# Side-chain replacements in an antibody Fv against a Conexibacter XRE-family transcriptional regulator

Target sequence: MFVSNGRTPPSPLARTIRQLRRDRELSQEALANAAGVHPKHLSEIERGNKDPRASTVARLADALGVSIGELYGQPGGDEPGASG

Starting Fv: VH: EVQLVQSGAEVKKPGESLKISCKGSGYTFTSFHIGWVRQMPGKGLEWMGIISPKFGITRYSPSFQGQVTISADKSITTAYLQWSSLKASDTAMYYCARQENRGAMDLWGQGTLVTVSS VL: DIVMTQTPLSSPVTLGQPASISCRSSQSLQLLKGRNDLSWLQQRPGQPPRLLIYDASNRFSGVPDRFSGSGAGTDFTLKISRVEAEDVGVYYCMQNKKEPFTFGGGTKVEIK

Folding the sequences together gives this model.
Amino acid sequence: MFVSNGRTPPSPLARTIRQLRRDRELSQEALANAAGVHPKHLSEIERGNKDPRASTVARLADALGVSIGELYGQPGGDEPGASG
Amino acid sequence: EVQLVQSGAEVKKPGESLKISCKGSGYTFTSFHIGWVRQMPGKGLEWMGIISPKFGITRYSPSFQGQVTISADKSITTAYLQWSSLKASDTAMYYCARQENRGAMDLWGQGTLVTVSS
Amino acid sequence: DIVMTQTPLSSPVTLGQPASISCRSSQSLQLLKGRNDLSWLQQRPGQPPRLLIYDASNRFSGVPDRFSGSGAGTDFTLKISRVEAEDVGVYYCMQNKKEPFTFGGGTKVEIK
């Protein structure tokens, strides 16, 4: 559960990444390593402090075993031309 | 036919380099990860590491970090395992296997026997 | 590292009789949503391993229904309801919850 401390809650993308990571019981470091992302950058993405580039989102989806669409809340959809 | 085909058996001397290959066919190569597994003679299975061929991102078991290099060339749907300097203790059967990200290993190559002896 | 312990080490079985293989993990393999990251592999003599069971209890495509997996948390079982000659080989459990992924030591099933 995300607790607001007087700040705007993180975006749906940020919440989905964190939830999927937690569901797999992965540390931020473990997910970041699997996605080729610095752990600090992942922390900022999950906190809603940074909007990740499309390439970063694609790497996170790959590391989490989901489609990019799933990270943005689209059930089971892949982008045209995307692998996996 | 969905398959992983590995390069042939190798007989090497200590200190030599070696790169073995694992070619995937019949499926979208970049939709899966490739793991490498060692089986020493008469022994069980050991996970060595994994690669995302789509992004070239690798992770290693701590036991193998710095001992081998895992790589892939997605343009020819091939993953590789390589040593810069083989040791006699590297004598083993080496398998590549397809993993659905952090999932089970659902497709296995036939194995590559590497023998390292003086 | 998550340690995987298999018993028995060897399971000689009469054709047509059941076999049961145990796998225990040093840490729970159960995720928050209930899935268990445990698979069973079969390695016939001279062959590569092949997947039998994933997620503790799901039979992989093409695997005969005499193979079944059960268990949760730290304690898992593979059962072969009626052993056939082609079932001779070594069976391994594998956890895929935390890296490094680790295998049990194997259980050799053989016909007596």

Heavy- and light-chain residues carry the prefixes H: and L:, unprefixed residues belong to the target, and numbering is sequential along each chain. All structures and binding effects are model predictions, and experiments might show something different.

At the starting site, H:His33 and H:Ser52 hydrogen-bond to Asp62 on a target helix. H:Phe55 rests against Ala58, Arg59 and Asp62, and H:Ile57 against Ala35, Gly36 and Arg59. CDR-H3 touches Leu26 and Gly65. L:Leu31 meets Arg24, while L:Lys33 and L:Lys97 form salt bridges with Asp23 and Glu25, respectively. Each variant is compared with the parent sequence, the best design up to that point.

1. What happens on changing H:phenylalanine 55 and H:isoleucine 57 to aspartate? The modelled interface deteriorates sharply, and no reliable pose emerges. Both CDR-H2 residues supply nonpolar packing in the parent sequence. Two short carboxylates probably give up that packing while bringing negative charge near Asp62.

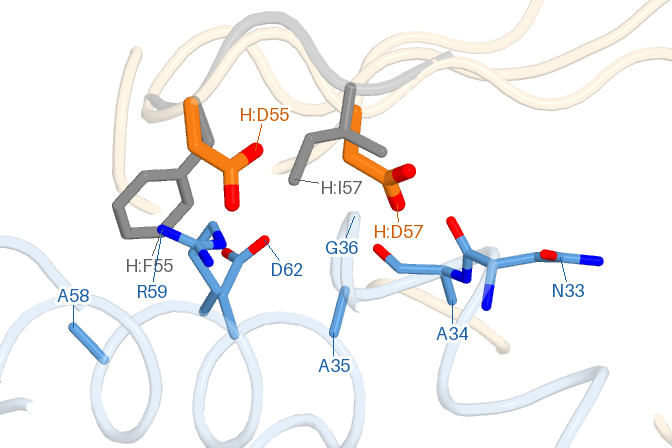
H:isoleucine 57 and H:phenylalanine 55 to aspartate, overlaid on the parent pose near Ala35, Arg59 and Asp62, with old side chains gray, new ones orange and target residues blue. Only one of the repeated predictions is pictured each time, with dashes for its possible hydrogen bonds; the discussion ignores those that don't recur across predictions.

2. How do H:threonine 30 to glutamine and L:lysine 97 to glutamate fare? The pair is predicted to be highly deleterious, leaving the binding mode uncertain. H:Thr30 has no steady contact, whereas L:Lys97 in CDR-L3 pairs with Glu25. Charge repulsion there is a plausible cause, though this replacement is not isolated.

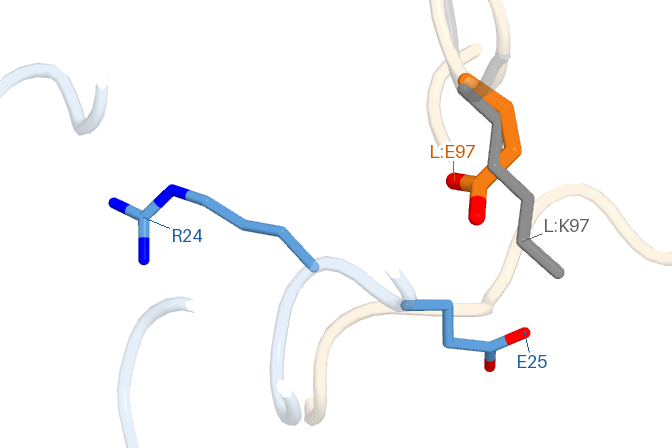
L:lysine 97 to glutamate, overlaid on the parent pose beside Arg24 and Glu25.

3. What follows from H:histidine 33 to aspartate, H:serine 52 to histidine, H:arginine 102 to isoleucine and L:lysine 33 to histidine? The modelled interaction gets much weaker, and the Fv cannot be placed confidently. Both hydrogen-bond partners of Asp62 change, along with the residues meeting Leu26 and Asp23, so any of the four could contribute.

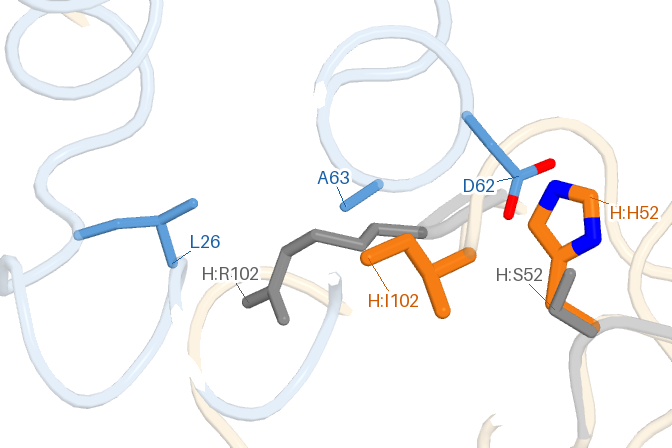
H:arginine 102 to isoleucine and H:serine 52 to histidine, overlaid on the parent pose near Leu26, Asp62 and Ala63.

4. What about H:serine 31 to tyrosine, H:histidine 33 to tyrosine, H:phenylalanine 55 to glycine and H:arginine 102 to valine? This set is predicted to be severely damaging and yields no dependable pose. Glycine removes the ring lying against the helix, and tyrosine may be too long to reproduce the hydrogen bond from H:His33 to Asp62.

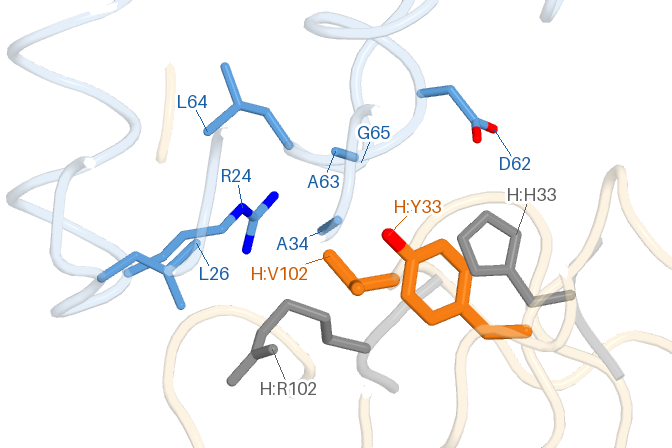
H:arginine 102 to valine and H:histidine 33 to tyrosine, with Arg24, Leu26 and Asp62.

5. What does H:phenylalanine 55 to tyrosine do alone? It is predicted to be harmful. The ring still meets Arg59 and Asp62 but loses Ala58, while H:Asn101 gains packing and a hydrogen bond to the Ala63 backbone. The added hydroxyl may keep the ring from sitting snugly against the helix.

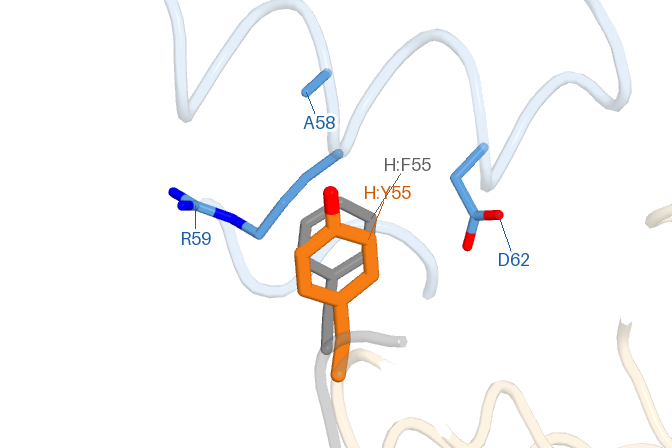
H:phenylalanine 55 to tyrosine beside Ala58, Arg59 and Asp62.

6. How does the Fv respond to H:serine 31 to asparagine with H:arginine 59 to lysine? Its modelled interface deteriorates greatly, with no trustworthy pose. In the parent sequence, H:Ser31 lacks a steady contact and H:Arg59 lies against Ala34. Lysine keeps the charge but lacks the flat guanidinium group, so shape may matter here.

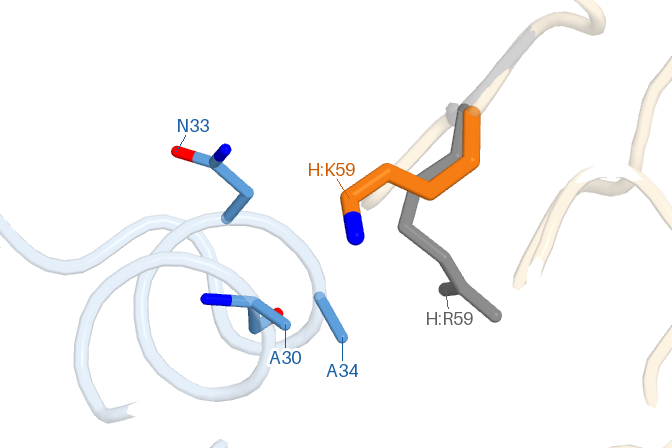
H:arginine 59 to lysine, overlaid on the parent pose near Ala30, Asn33 and Ala34.

7. What comes of changing H:isoleucine 57 and H:glutamate 100 to threonine? The modelled interface improves, and this variant becomes the parent sequence. H:Thr57 only grazes the surface that isoleucine covered, while H:Thr100 meets Pro80, where glutamate had no steady partner. The pose shifts: H:Asp106 hydrogen-bonds to the Gly81 backbone, and L:Leu32 engages Asp23 through packing and its own backbone. Removing a negative charge may suit this acid-rich site, but the two replacements cannot be separated.

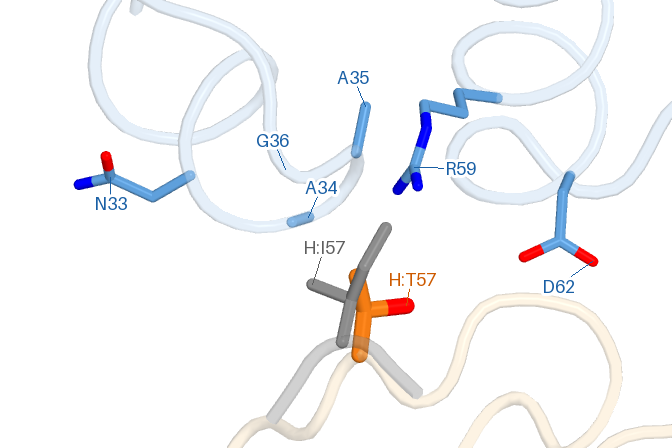
H:isoleucine 57 to threonine, with Ala34, Ala35, Gly36, Arg59 and Asp62.

8. What is the effect of H:arginine 98 to leucine? The modelled interaction gets far weaker. Neither side chain steadily touches the target, yet the pose moves, breaking the contacts of H:Thr100 with Pro80 and H:Asp106 with Gly81, plus a salt bridge between L:Asp37 and Arg24. The arginine probably supports the shape of CDR-H3.

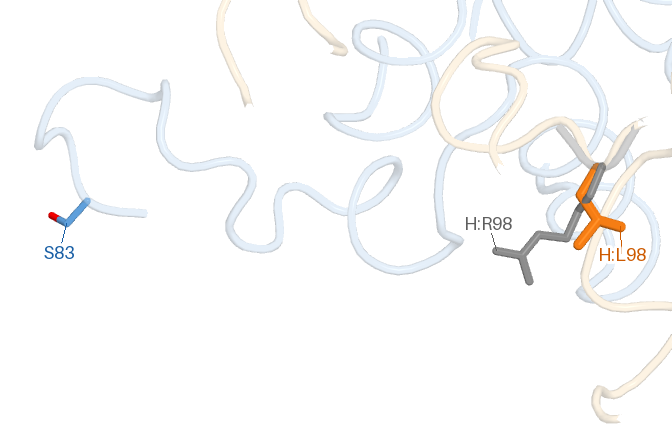
H:arginine 98 to leucine, with Ser83.

9. How do H:tyrosine 27 to leucine, H:arginine 98 to glutamate, H:aspartate 106 to glutamate and L:tyrosine 54 to leucine perform? Together they are predicted to be very harmful, and the pose is unresolved. They alter residues touching Pro80, Gly81 and Ser83 in the target's C-terminal tail. Losing H:Arg98 again may also contribute.

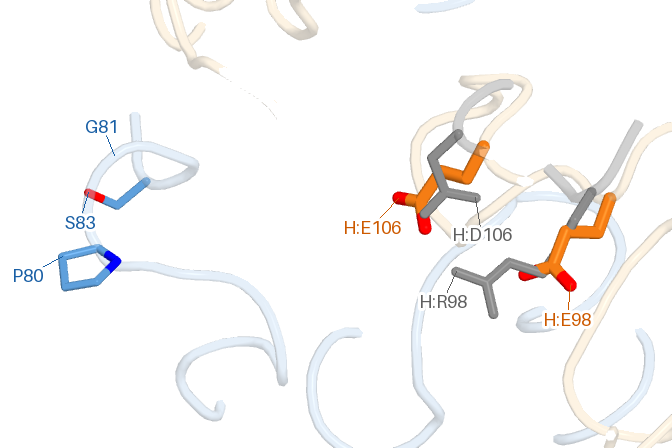
H:aspartate 106 and H:arginine 98 to glutamate, with Pro80, Gly81 and Ser83.

10. What does H:arginine 102 to tyrosine do? This CDR-H3 replacement is predicted to be beneficial and joins the parent sequence. The arginine has no steady contact in the current pose, whereas tyrosine lies against Arg24, presumably a better neighbour for a ring than for another positive charge. L:Leu31 also gains Arg24 and H:Phe32 gains Gly81, while H:Thr100 loses Pro80 and L:Phe60 loses Gly81.

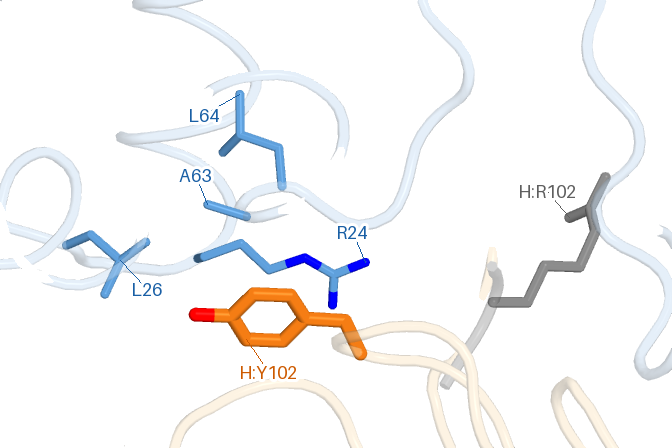
H:arginine 102 to tyrosine near Arg24, Leu26 and Leu64, with the earlier binder overlaid on the new pose.

11. And L:aspartate 37 to tyrosine? The modelled interface deteriorates markedly. The CDR-L1 salt bridge to Arg24 gives way to a glancing contact with Val66. Arg24 also loses its packing with L:Leu31 and its hydrogen bond to the L:Asn96 backbone, suggesting that the small acid organizes several contacts.

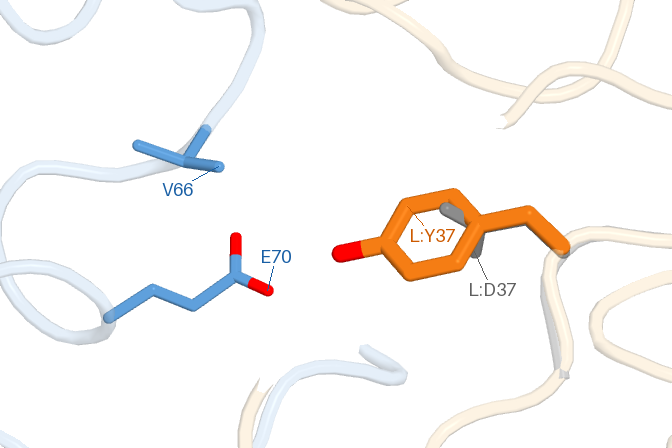
L:aspartate 37 to tyrosine near Val66 and Glu70, with the earlier binder overlaid on the new pose.

12. What results from changing H:phenylalanine 32 and H:leucine 107 to tyrosine? The pair is predicted to be neutral, and the parent sequence stays. H:Tyr32 trades packing against Gly81 for a hydrogen bond to the Ala82 backbone, and H:Tyr107 reaches Gly81, where leucine had no steady contact. Contacts with this probably flexible tail may be worth little.

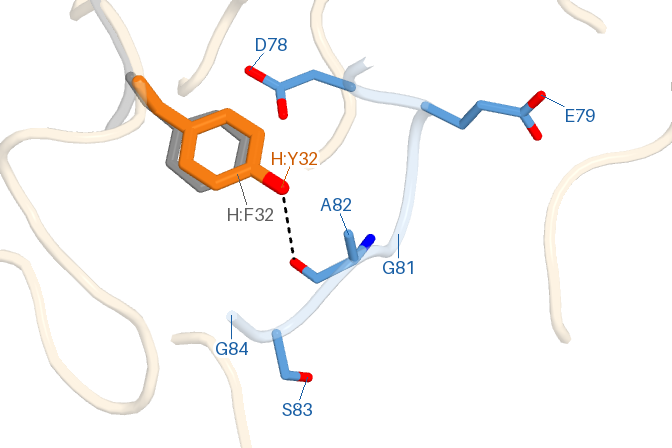
H:phenylalanine 32 to tyrosine beside Gly81, Ala82 and Ser83.

13. How does H:leucine 107 to tyrosine fare alongside L:lysine 97 to arginine? The combination is predicted to be strongly deleterious. Neither H:Leu107 nor H:Tyr107 steadily touches the target here. L:Arg97 keeps its backbone hydrogen bond to Arg24, but exchanges the Glu25 salt bridge for packing against Asp23 and a hydrogen bond to that residue's backbone.

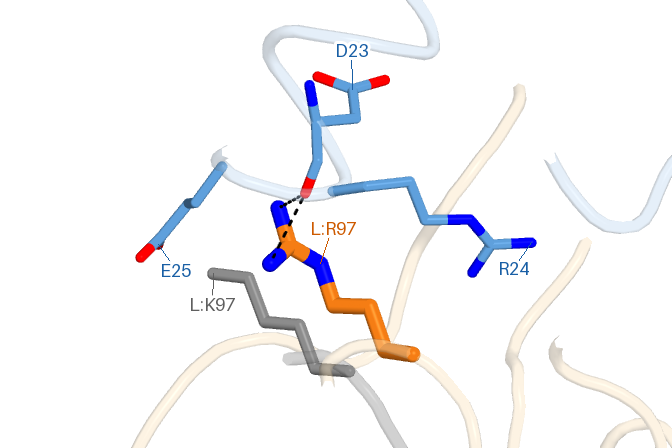
L:lysine 97 to arginine in the double variant, with Asp23, Arg24 and Glu25.

14. What does L:lysine 97 to arginine do by itself? The modelled interaction again gets much weaker, so this replacement suffices for a large predicted loss. Arginine once more bonds to the Asp23 backbone and leaves Glu25. With charge unchanged, lysine's reach and compact tip seem to matter.

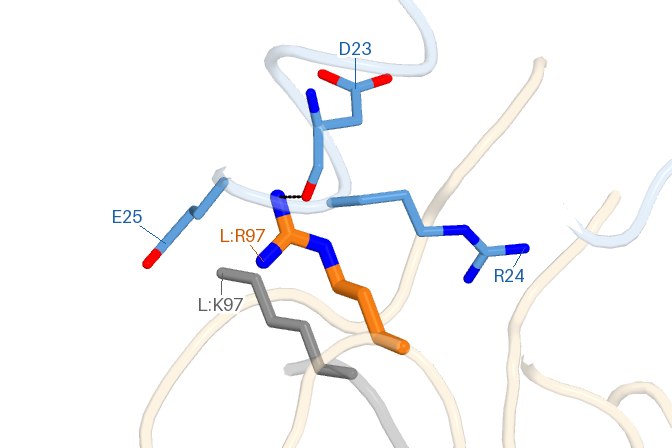
L:lysine 97 to arginine alone, with Asp23, Arg24 and Glu25.

15. What about H:arginine 59 to threonine with H:aspartate 106 to glycine? This variant is predicted to be very damaging and has no convincing pose. Threonine may fall short of Ala34, while glycine removes the side chain meeting Pro80 and Gly81 and may loosen CDR-H3. Either could be responsible.

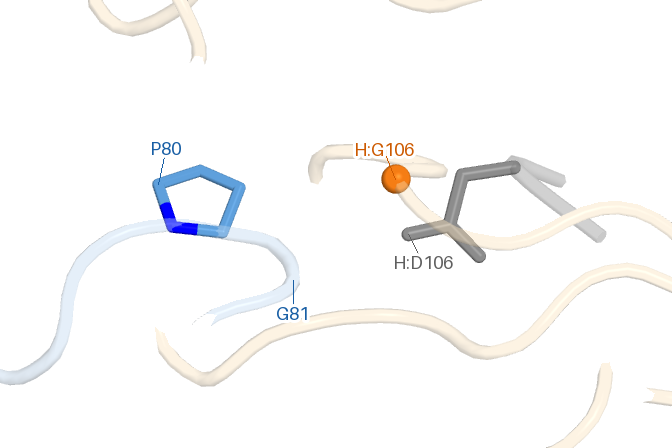
H:aspartate 106 to glycine, with Pro80 and Gly81.

16. What follows from H:serine 31 to isoleucine, H:asparagine 101 to glycine, H:tyrosine 102 to arginine and L:aspartate 37 to arginine? The modelled interface deteriorates steeply, and the pose shifts. H:Ile31 gains a backbone hydrogen bond with Ala82, but H:Gly101 loses the hold on Ala63. Arg24 loses its tyrosine partner, its salt bridge and its contacts with L:Leu31 and L:Asn96, plausibly because the new arginines repel it.

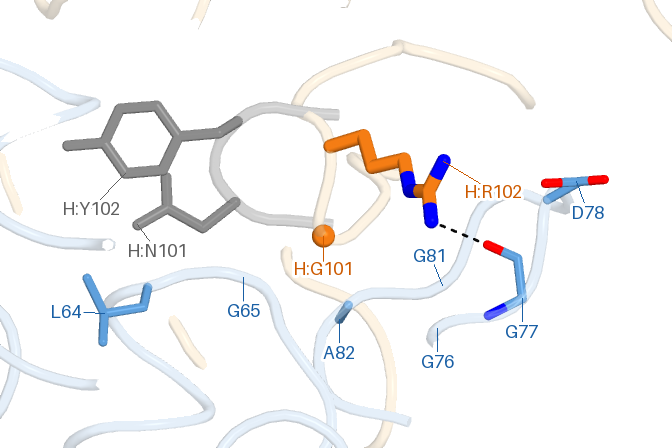
H:tyrosine 102 to arginine and H:asparagine 101 to glycine, with Leu64, Gly65, Asp78 and Ala82.

17. What comes of H:phenylalanine 32 to lysine, H:glycine 103 to serine, L:tyrosine 54 to leucine and L:phenylalanine 60 to aspartate? The set is predicted to be advantageous and is carried forward. The three aromatic residues had touched the tail between Glu79 and Gly81, and none of the four new residues makes a steady contact. H:Asp106 and L:Leu51 also release the tail, while H:Thr100 gains Gly65 and H:Tyr102 gains Leu64. Closer seating on the folded domain may explain the gain, though no single replacement can be credited.

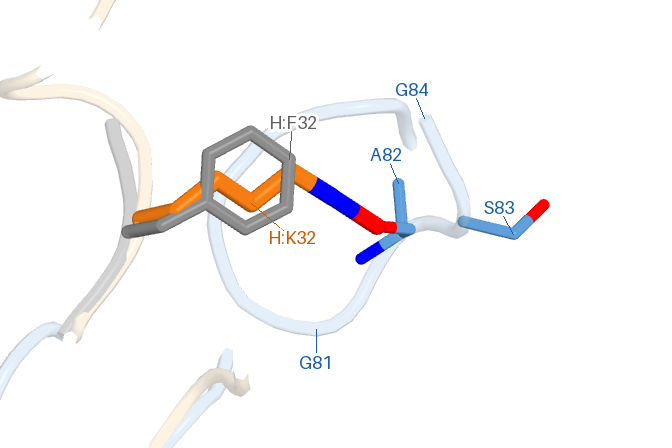
H:phenylalanine 32 to lysine, with Gly81, Ala82, Ser83 and Gly84.

Variant 17 is the best overall, with a confidently modelled interface that ranks far above the starting one. It carries H:Lys32, H:Thr57, H:Thr100, H:Tyr102, H:Ser103, L:Leu54 and L:Asp60.

Final Fv: VH: EVQLVQSGAEVKKPGESLKISCKGSGYTFTSKHIGWVRQMPGKGLEWMGIISPKFGTTRYSPSFQGQVTISADKSITTAYLQWSSLKASDTAMYYCARQTNYSAMDLWGQGTLVTVSS VL: DIVMTQTPLSSPVTLGQPASISCRSSQSLQLLKGRNDLSWLQQRPGQPPRLLILDASNRDSGVPDRFSGSGAGTDFTLKISRVEAEDVGVYYCMQNKKEPFTFGGGTKVEIK

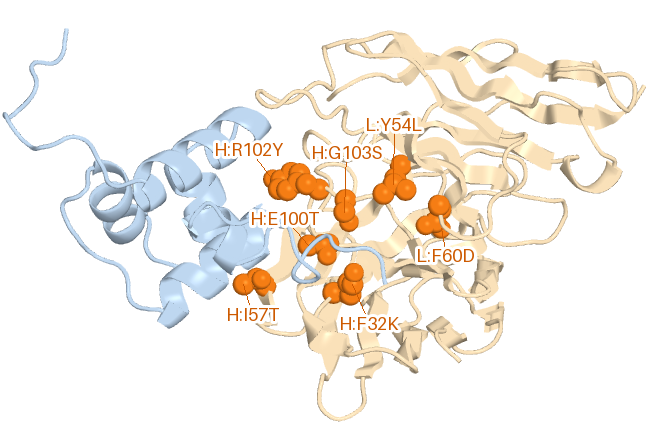
The whole final complex, with the target pale blue, the binder pale orange and side chains that differ from the start as orange spheres.

The predictions favor a binder that holds two patches. At the helix bearing Asp62, they favor hydrogen bonds from H:His33 and H:Ser52, with H:Phe55 preferred over tyrosine for packing. Nearby, the long H:Arg59 reaches Ala34, the amide of H:Asn101 bonds to the Ala63 backbone, and the small H:Thr100 meets Gly65.

At Asp23 to Glu25, they favor surrounding Arg24 with the aromatic H:Tyr102, the acidic L:Asp37 and the nonpolar L:Leu31, supported by backbone hydrogen bonds from L:Asn96 and L:Lys97. L:Leu32 covers Gln19 and Asp23. L:Lys97 is preferred over arginine, although in the final model L:Lys98 supplies the Glu25 salt bridge, alongside a hydrogen bond from L:Gln27.

The predictions argue against acids in place of H:Phe55 and H:Ile57, further positive charge facing Arg24, and a bulky ring in place of L:Asp37. They also favor keeping H:Arg98 despite its lack of direct contact, whereas contacts with the target's tail appear dispensable.